Client: My target is a bacterial GDP-mannose 6-dehydrogenase sequence: MKRKICVIGLGYVGLPLARLFSTKFETVGFDMNQARVDALMAGHDATFEVSDELLQDAIRNHDFICTTDLKKVEDCNFYVVAVPTPVDENNRPDLKPLWGASETVGKVISKGDIVVYESTVYPGVTEEECLPVVEKVSGLKFNKEFWKIFITTLLASSSEDKVKMR

My starting minibinder is: MRRRFDDDDDDREEREIAEELFDEALNDVRIYARKRKKRGGRSDGRKFFILLKIVIIIKQILYYLFL

This is the structural model for those sequences.
Amino acid sequence: MKRKICVIGLGYVGLPLARLFSTKFETVGFDMNQARVDALMAGHDATFEVSDELLQDAIRNHDFICTTDLKKVEDCNFYVVAVPTPVDENNRPDLKPLWGASETVGKVISKGDIVVYESTVYPGVTEEECLPVVEKVSGLKFNKEFWKIFITTLLASSSEDKVKMR
Amino acid sequence: MRRRFDDDDDDREEREIAEELFDEALNDVRIYARKRKKRGGRSDGRKFFILLKIVIIIKQILYYLFL
């Protein structure tokens, strides 16, 4: 089966990840921010995580597309949720970006697809907060009609990853 | 890495492509580390950790898909 990758969230982690995937897999970057998408498709990353040279190479030579349009995402079969998980003023994870991304996945996910979530807090967050949203919006059942990958990174432990929120 | 399911040629090719992706991600870390050493800087530790996080994400995806 040929994988078609959608990276949801084109921030400090998502954009470099999507650019890298595009060198080997058909890849679409999705973000809700139209101004962000427009700048990226013009070949410039305002966060400076991906050089203009690398971004323009991905667009021109690897057919990398950034979009706010779910119609361009619908034929993907592998979704990587790379939205930030910032902490609020009480040091609790702010789950609003994850909920939004899960709603987006739910609108486009099909039977047999895989969704990847990166966990930076604790193991139950995805199962308690994200997968129910995907199930409700899609009408599909987790572990019967679609599957997930949990990714835990040791680098998400304290200070450096919290800066990525900004 | 275990290779028990090597006898599916389509999966083997996709695995090799994904391993090349992992090697590219590692090379990005190596290139950045050389630039950081040359500039003598702790000034951009955030970028180093972002690149390492990407390596870890790709590694875990590869293990899940091909193990």
């Amino acid at each position: 089966m040929k994988r078609k990758i959608c990276v949801i969230g084109l921030g400090y982690v998502g954009l470099p990840l999507a650019r890298l995937f595009s060198t080997k897999f058909e890849t679409v970057g999705f973000d809700m921010n139209q101004a962000r998408v427009d700048a990226l498709m013009a070949g410039h990353d305002a966060t400076f995580e991906v050089s203009d040279e690398l971004l323009q190479d991905a667009i021109r030579n690897h057919d990398f597309i950034c979009t706010t349009d779910l119609k361009k995402v619908e034929d993907c079969n592998f979704y990587v949720v790379a939205v930030p998980t910032p902490v609020d003023e009480n040091n609790r994870p702010d789950l609003k970006p994850l909920w939004g991304a899960s709603e987006t996945v739910g609108k486009v996910i099909s039977k047999g697809d895989i969704v990847v979530y990166e966990s930076t807090v604790y193991p139950g967050v995805t199962e308690e907060e994200c997968l129910p949203v995907v199930e409700k919006v899609s009408g599909l059942k987790f572990n019967k009609e679609f599957w997930k990958i949990f990714i835990t990174t040791l680098l998400a432990s304290s200070s450096e990853d919290k800066v990525k929120m900004r | 890495m275990r290779r028990r399911f090597d006898d599916d040629d389509d999966d083997r090719e996709e695995r090799e492509i994904a391993e090349e992706l992992f090697d590219e991600a590692l090379n990005d870390v190596r290139i950045y580390a050389r630039k950081r050493k040359k500039r003598g800087g702790r000034s951009d530790g955030r970028k180093f950790f972002i690149l390492l996080k990407i390596v870890i994400i790709i590694k875990q995806i590869l293990y899940y898909l091909f193990l």

Where do they meet?

Consultant: The binder's first helix lies against target Leu20, Phe21, Lys24 and Phe25. Its second covers a largely hydrophobic surface including target Leu17, Phe78 and Ile151, with charged Glu118 alongside. All structures and binding effects here are computed rather than measured.

Client: Would changing Ile50 to Tyr, Leu52 to Ile and Tyr64 to Glu improve the binder?

Consultant: Probably not; it looks worse. Tyr50 keeps target Tyr12 and adds Val13, but position 52 loses target Leu155. Glu64 puts a charge against the target's nonpolar Ile149, which may also cost something.

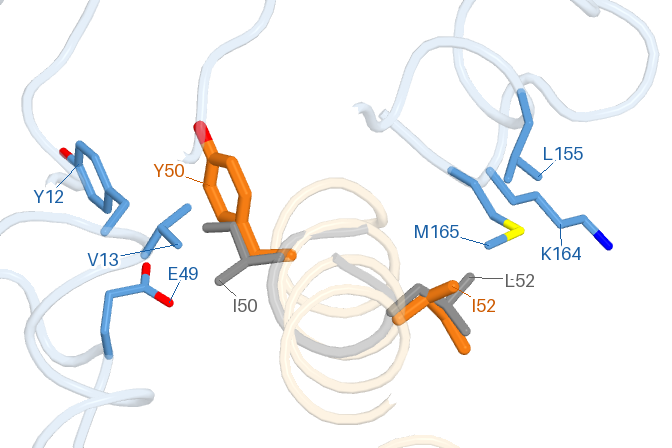
Ile50 to Tyr and Leu52 to Ile near target Tyr12, Val13 and Leu155, with old side chains gray, new ones orange and target residues blue. In every panel, a dashed line is a polar contact in that particular model; the text follows the consensus of the predictions, so the two can differ.

Client: Could Glu24 to Leu with Lys53 to Arg boost affinity?

Consultant: Yes, it likely does, and both carry forward. Position 24 gives up a salt bridge to target Arg19 and a hydrogen bond to Thr23. Arg53 retains the target's Glu118 salt bridge and Thr153 contact while adding Val13. Its broad guanidinium group may fit better, though neither change is isolated.

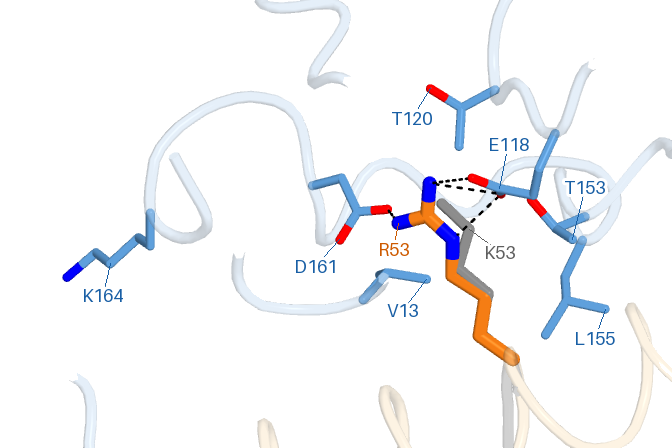
Lys53 to Arg among target Val13, Glu118 and Thr153.

Client: What do you expect from Ile57 to Glu and Ile58 to Val?

Consultant: Likely weaker binding than the best design so far. Both isoleucines rest on target Leu17. Glu57 loses that contact and sits near the like charge of target Glu118, while shorter Val58 only grazes the surface. The binder shifts, plausibly from repulsion and looser packing.

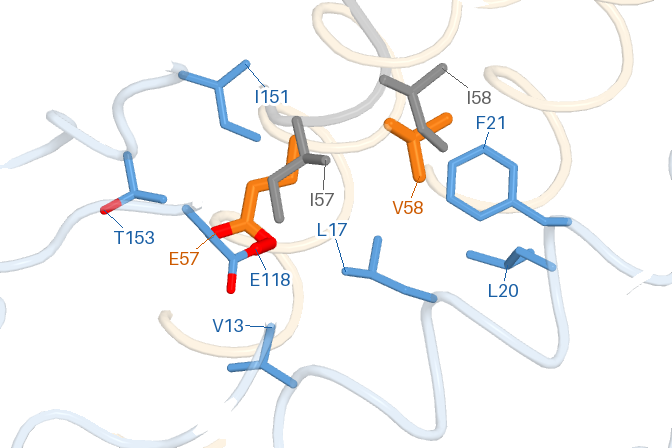
Ile57 to Glu and Ile58 to Val beside target Leu17, Leu20 and Glu118.

Client: My colleague thinks Ala25 to Phe, Ile50 to Ser and Tyr64 to Arg together weaken binding. Is that true?

Consultant: Yes, the prediction is far worse, with no reliable bound arrangement. In the best design so far, Ala25 skims target Leu20, Ile50 meets Tyr12, and Tyr64 touches Ile149 and hydrogen-bonds to Lys148's backbone. Crowding or lost packing could be responsible.

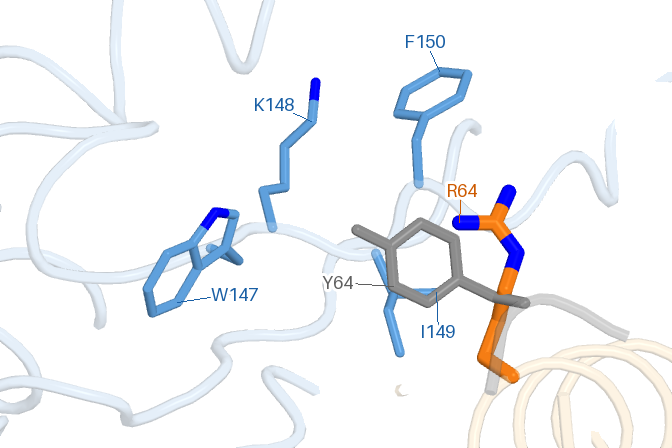
Tyr64 to Arg near target Lys148 and Ile149.

Client: Would Ala25 to Trp, Arg53 to Lys and Gln60 to Lys help?

Consultant: Probably not; it looks worse. Trp25 finds no lasting partner, Lys53 keeps target Glu118 but loses Val13, and position 60 loses its hydrogen bond to target Thr152's backbone. The binder also shifts, pulling its Leu21 off target Phe21 and Phe25.

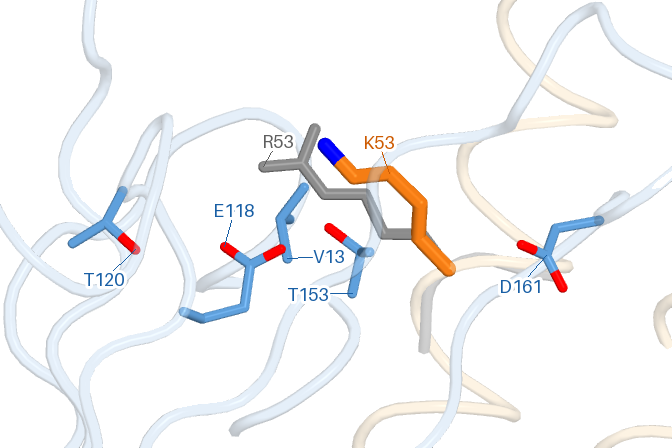
Arg53 to Lys beside target Val13, Glu118 and Thr153.

Client: Could Leu24 to Asp with Ile54 to Phe strengthen binding?

Consultant: No, it likely reduces binding greatly, and the model cannot place the binder confidently. Leu24 only brushes the target, whereas Ile54 sits against target Pro16, where an aromatic ring may be too bulky.

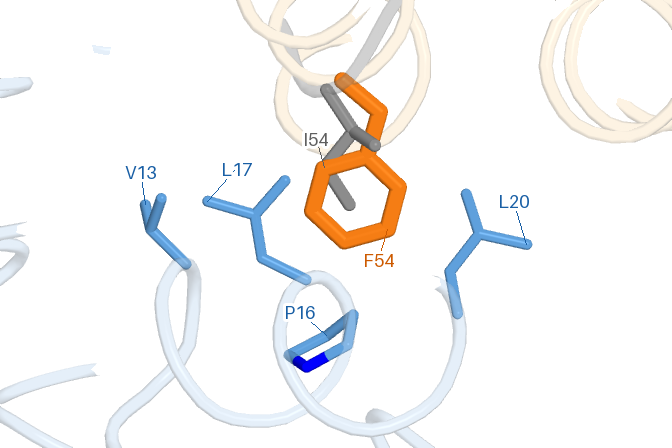
Ile54 to Phe near target Pro16, Leu17 and Leu20.

Client: How should Glu14 to Asp, Ala18 to Leu and Leu24 to Asp compare?

Consultant: Likely improved, so all three stay. Leu18 settles against target Phe25, which alanine hardly reaches, and binder Asp10 gains target Met1. Position 14 loses its salt bridge to target Arg3, and Asp24 remains peripheral. The added hydrophobic packing is a plausible cause. Tolerating Asp24 here also points to Phe54 as the previous candidate's problem.

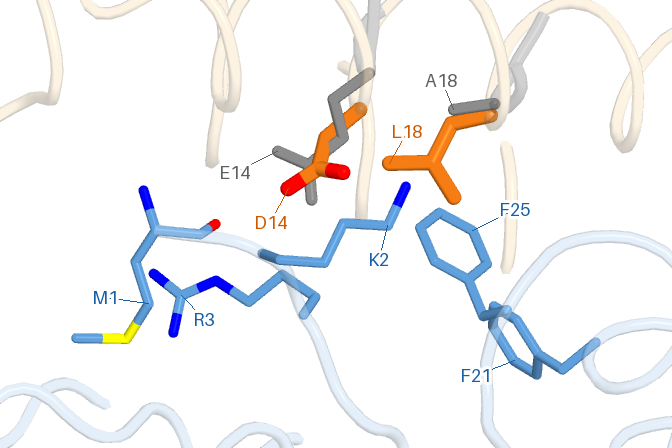
Glu14 to Asp and Ala18 to Leu near target Met1, Arg3 and Phe25.

Client: Is my colleague right that Asp28 to Asn with Phe49 to Arg binds more poorly?

Consultant: No, predicted binding is comparable, and neither is kept. Either residue at 28 scarcely reaches target Arg19, and position 49 has no stable partner. Binder Arg53 loses a hydrogen bond to target Thr153 without evident cost.

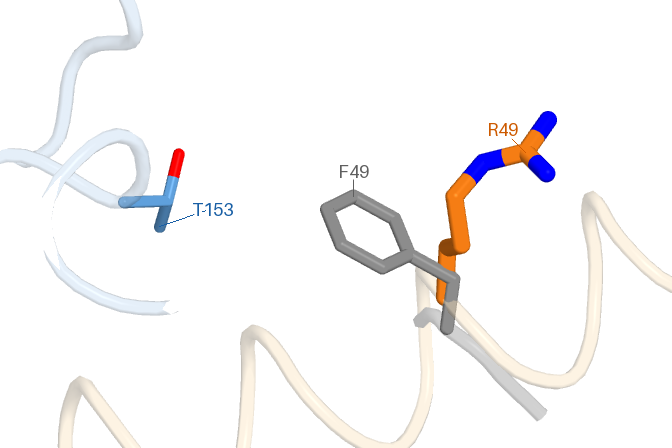
Phe49 to Arg, with target Thr153.

Client: Would Phe48 to Leu and Leu52 to Tyr make it better?

Consultant: Probably not; it looks unchanged. Neither position holds the target consistently before or after, so these swaps presumably have little to act on.

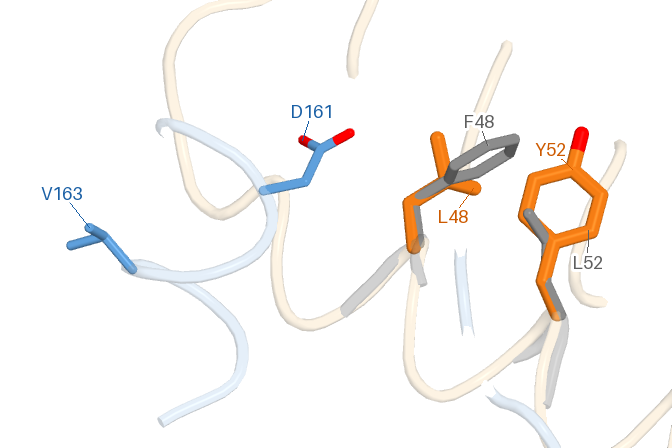
Leu52 to Tyr and Phe48 to Leu, with target Asp161 and Val163.

Client: Could Arg2 to Met and Asp11 to Ser raise affinity?

Consultant: No, binding likely stays level. Binder position 2 is in a loop with no regular target contact, and Ser11 gives up only a glancing touch on target Met1.

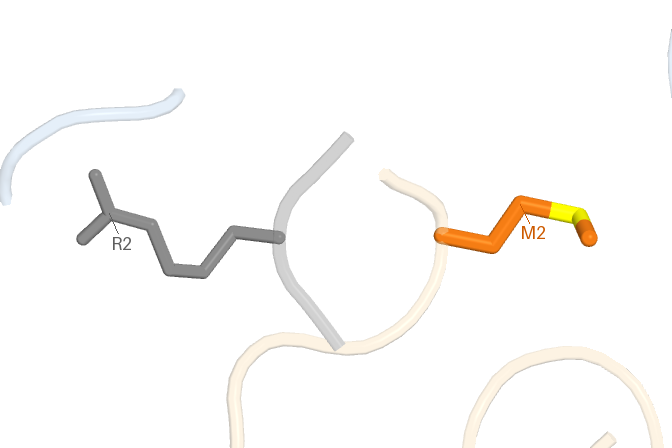
Arg2 to Met, with the old binder laid onto the new pose and no target residue close enough to draw.

Client: What is the outlook for Ile17 to Met with Leu21 to Arg?

Consultant: Likely severely impaired, with no dependable pose. Both original residues press on target Lys24 and Phe25, and Leu21 also covers Leu20 and Phe21. Arginine would probably bury a positive charge in that greasy patch, beside a lysine, though Met17 may contribute.

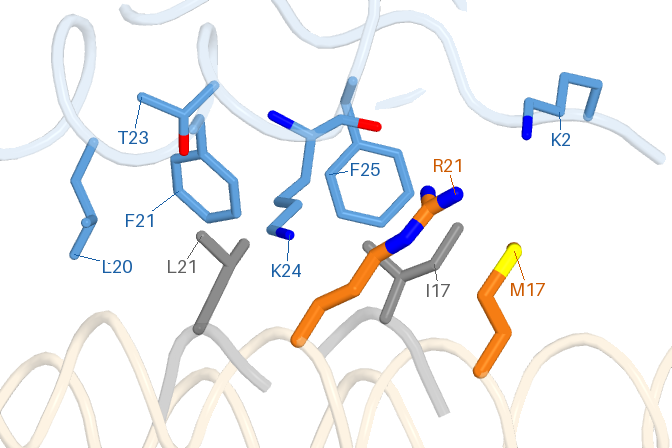
Leu21 to Arg and Ile17 to Met, laid onto the earlier pose near target Leu20, Phe21, Lys24 and Phe25.

Client: My colleague expects Glu20 to Pro with Leu65 to Glu to bind worse. Do you agree?

Consultant: Yes, far worse in the predictions. Pro20 loses the salt bridge to target Lys24 and may distort the first helix. Glu65 abandons target Phe78 and Ile149, nonpolar partners poorly suited to a carboxylate.

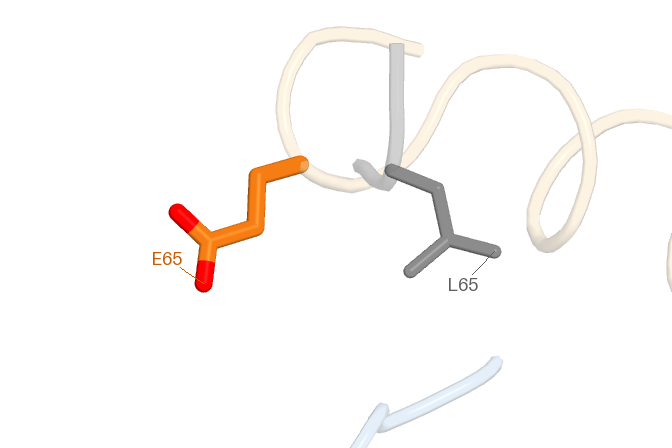
Leu65 to Glu, with the old binder laid onto the new pose and no target residue within drawing range.

Client: Would Ile17 to Leu with Phe49 to Arg be an improvement?

Consultant: Probably, yes, and both carry forward. Binder Leu17 keeps target Lys24 and Phe25, while Arg49 still has no partner. Elsewhere, Glu20 packs against target Lys24 and Tyr64 hydrogen-bonds to target Lys148's backbone. Since Arg49 appears in an earlier neutral pair, leucine's shape or helix preference is the likelier cause.

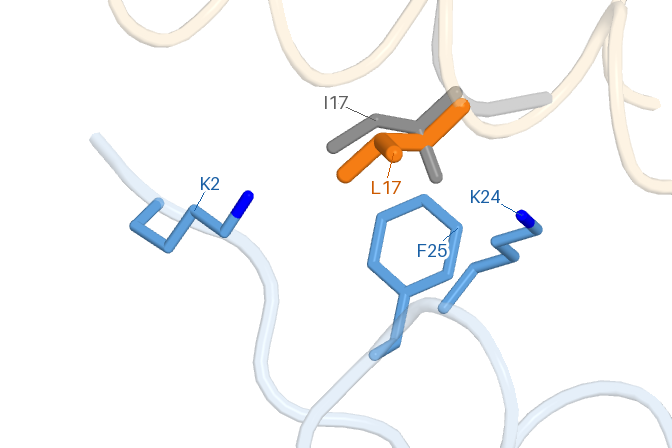
Ile17 to Leu beside target Lys24 and Phe25.

Client: Could Arg3 to Pro, Asp10 to Gln and Tyr64 to Ala tighten binding?

Consultant: No, it likely stays level. Pro3 picks up target Trp147. Gln10 and Ala64 lose hydrogen bonds to the backbones of target Lys2 and Lys148, but still touch Met1 and Ile149, respectively. Gains and losses may cancel.

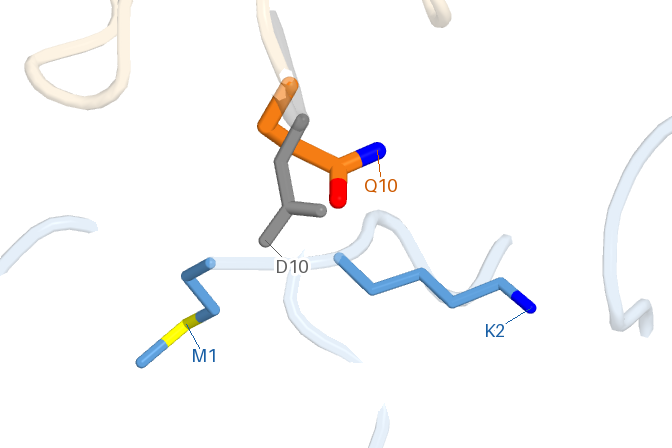
Asp10 to Gln beside target Met1 and Lys2.

Client: How should Asp10 to Gln with Asp23 to Arg fare?

Consultant: Likely on a par with the best design so far. Gln10 trades the hydrogen bond to target Lys2 for packing, and position 23 stays clear of the target. That bond appears dispensable.

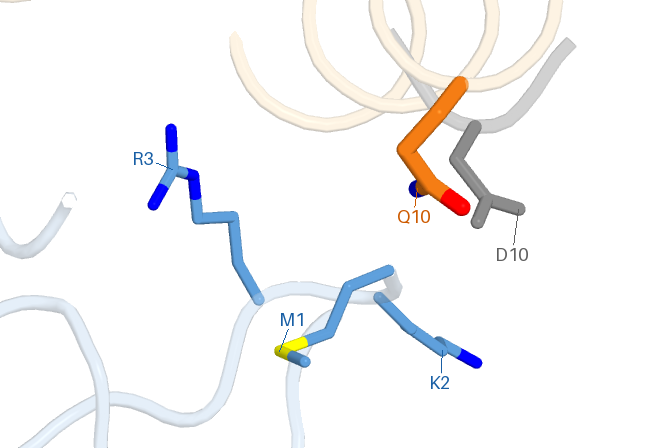
Asp10 to Gln near target Met1, Lys2 and Arg3.

Client: Do Leu21 to Ala and Ile50 to Thr weaken binding, as my colleague suspects?

Consultant: No, predicted binding is comparable. Ala21 loses target Phe21 and Phe25, and Thr50 only brushes Tyr12, so the tolerance is surprising. Binder Asp24 gains a salt bridge to target Lys24 and Ile58 reaches Phe21, which may compensate.

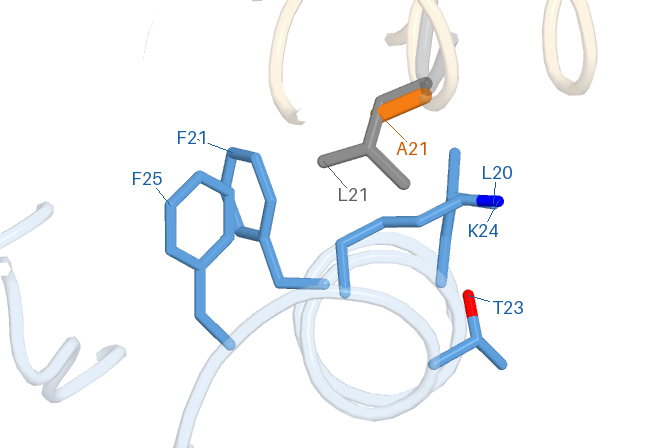
Leu21 to Ala near target Leu20, Phe21 and Phe25.

Client: Which design comes out best, and what does this target want?

Consultant: The best carries Asp14, Leu17, Leu18, Asp24, Arg49 and Arg53, and is predicted to bind far better than the start: MRRRFDDDDDDREDRELLEELFDDALNDVRIYARKRKKRGGRSDGRKFRILLRIVIIIKQILYYLFL

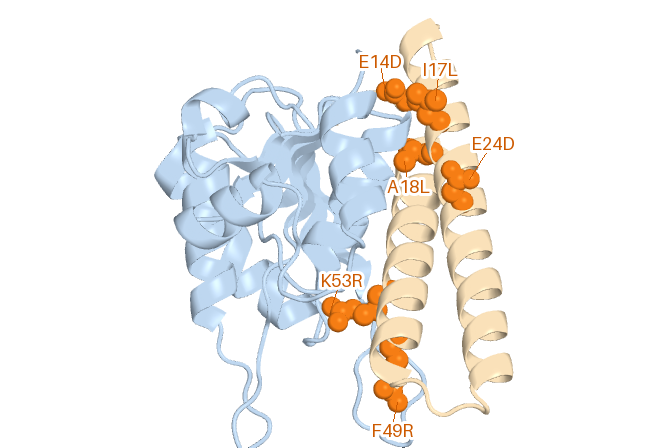
The final complex, with the target pale blue, the binder pale orange and side chains differing from the start as orange spheres.

Consultant: On the first helix, the predictions favor leucines at 17 and 18 against target Phe25, a nonpolar residue at 21, and acidic residues at 14 and 20 facing target Lys2 and Lys24. On the second, they favor Arg53 paired with target Glu118, and aliphatic side chains at 54, 57, 58, 61 and 65 along the surface formed by target Pro16, Leu17, Phe78 and Ile151.

They disfavor candidates with charges at binder positions 21, 57, 64 or 65, aromatic bulk at 25 or 54, or proline at 20. Peripheral positions such as 23, 48 and 49 look permissive. Because the changes come in groups, each individual preference remains an inference.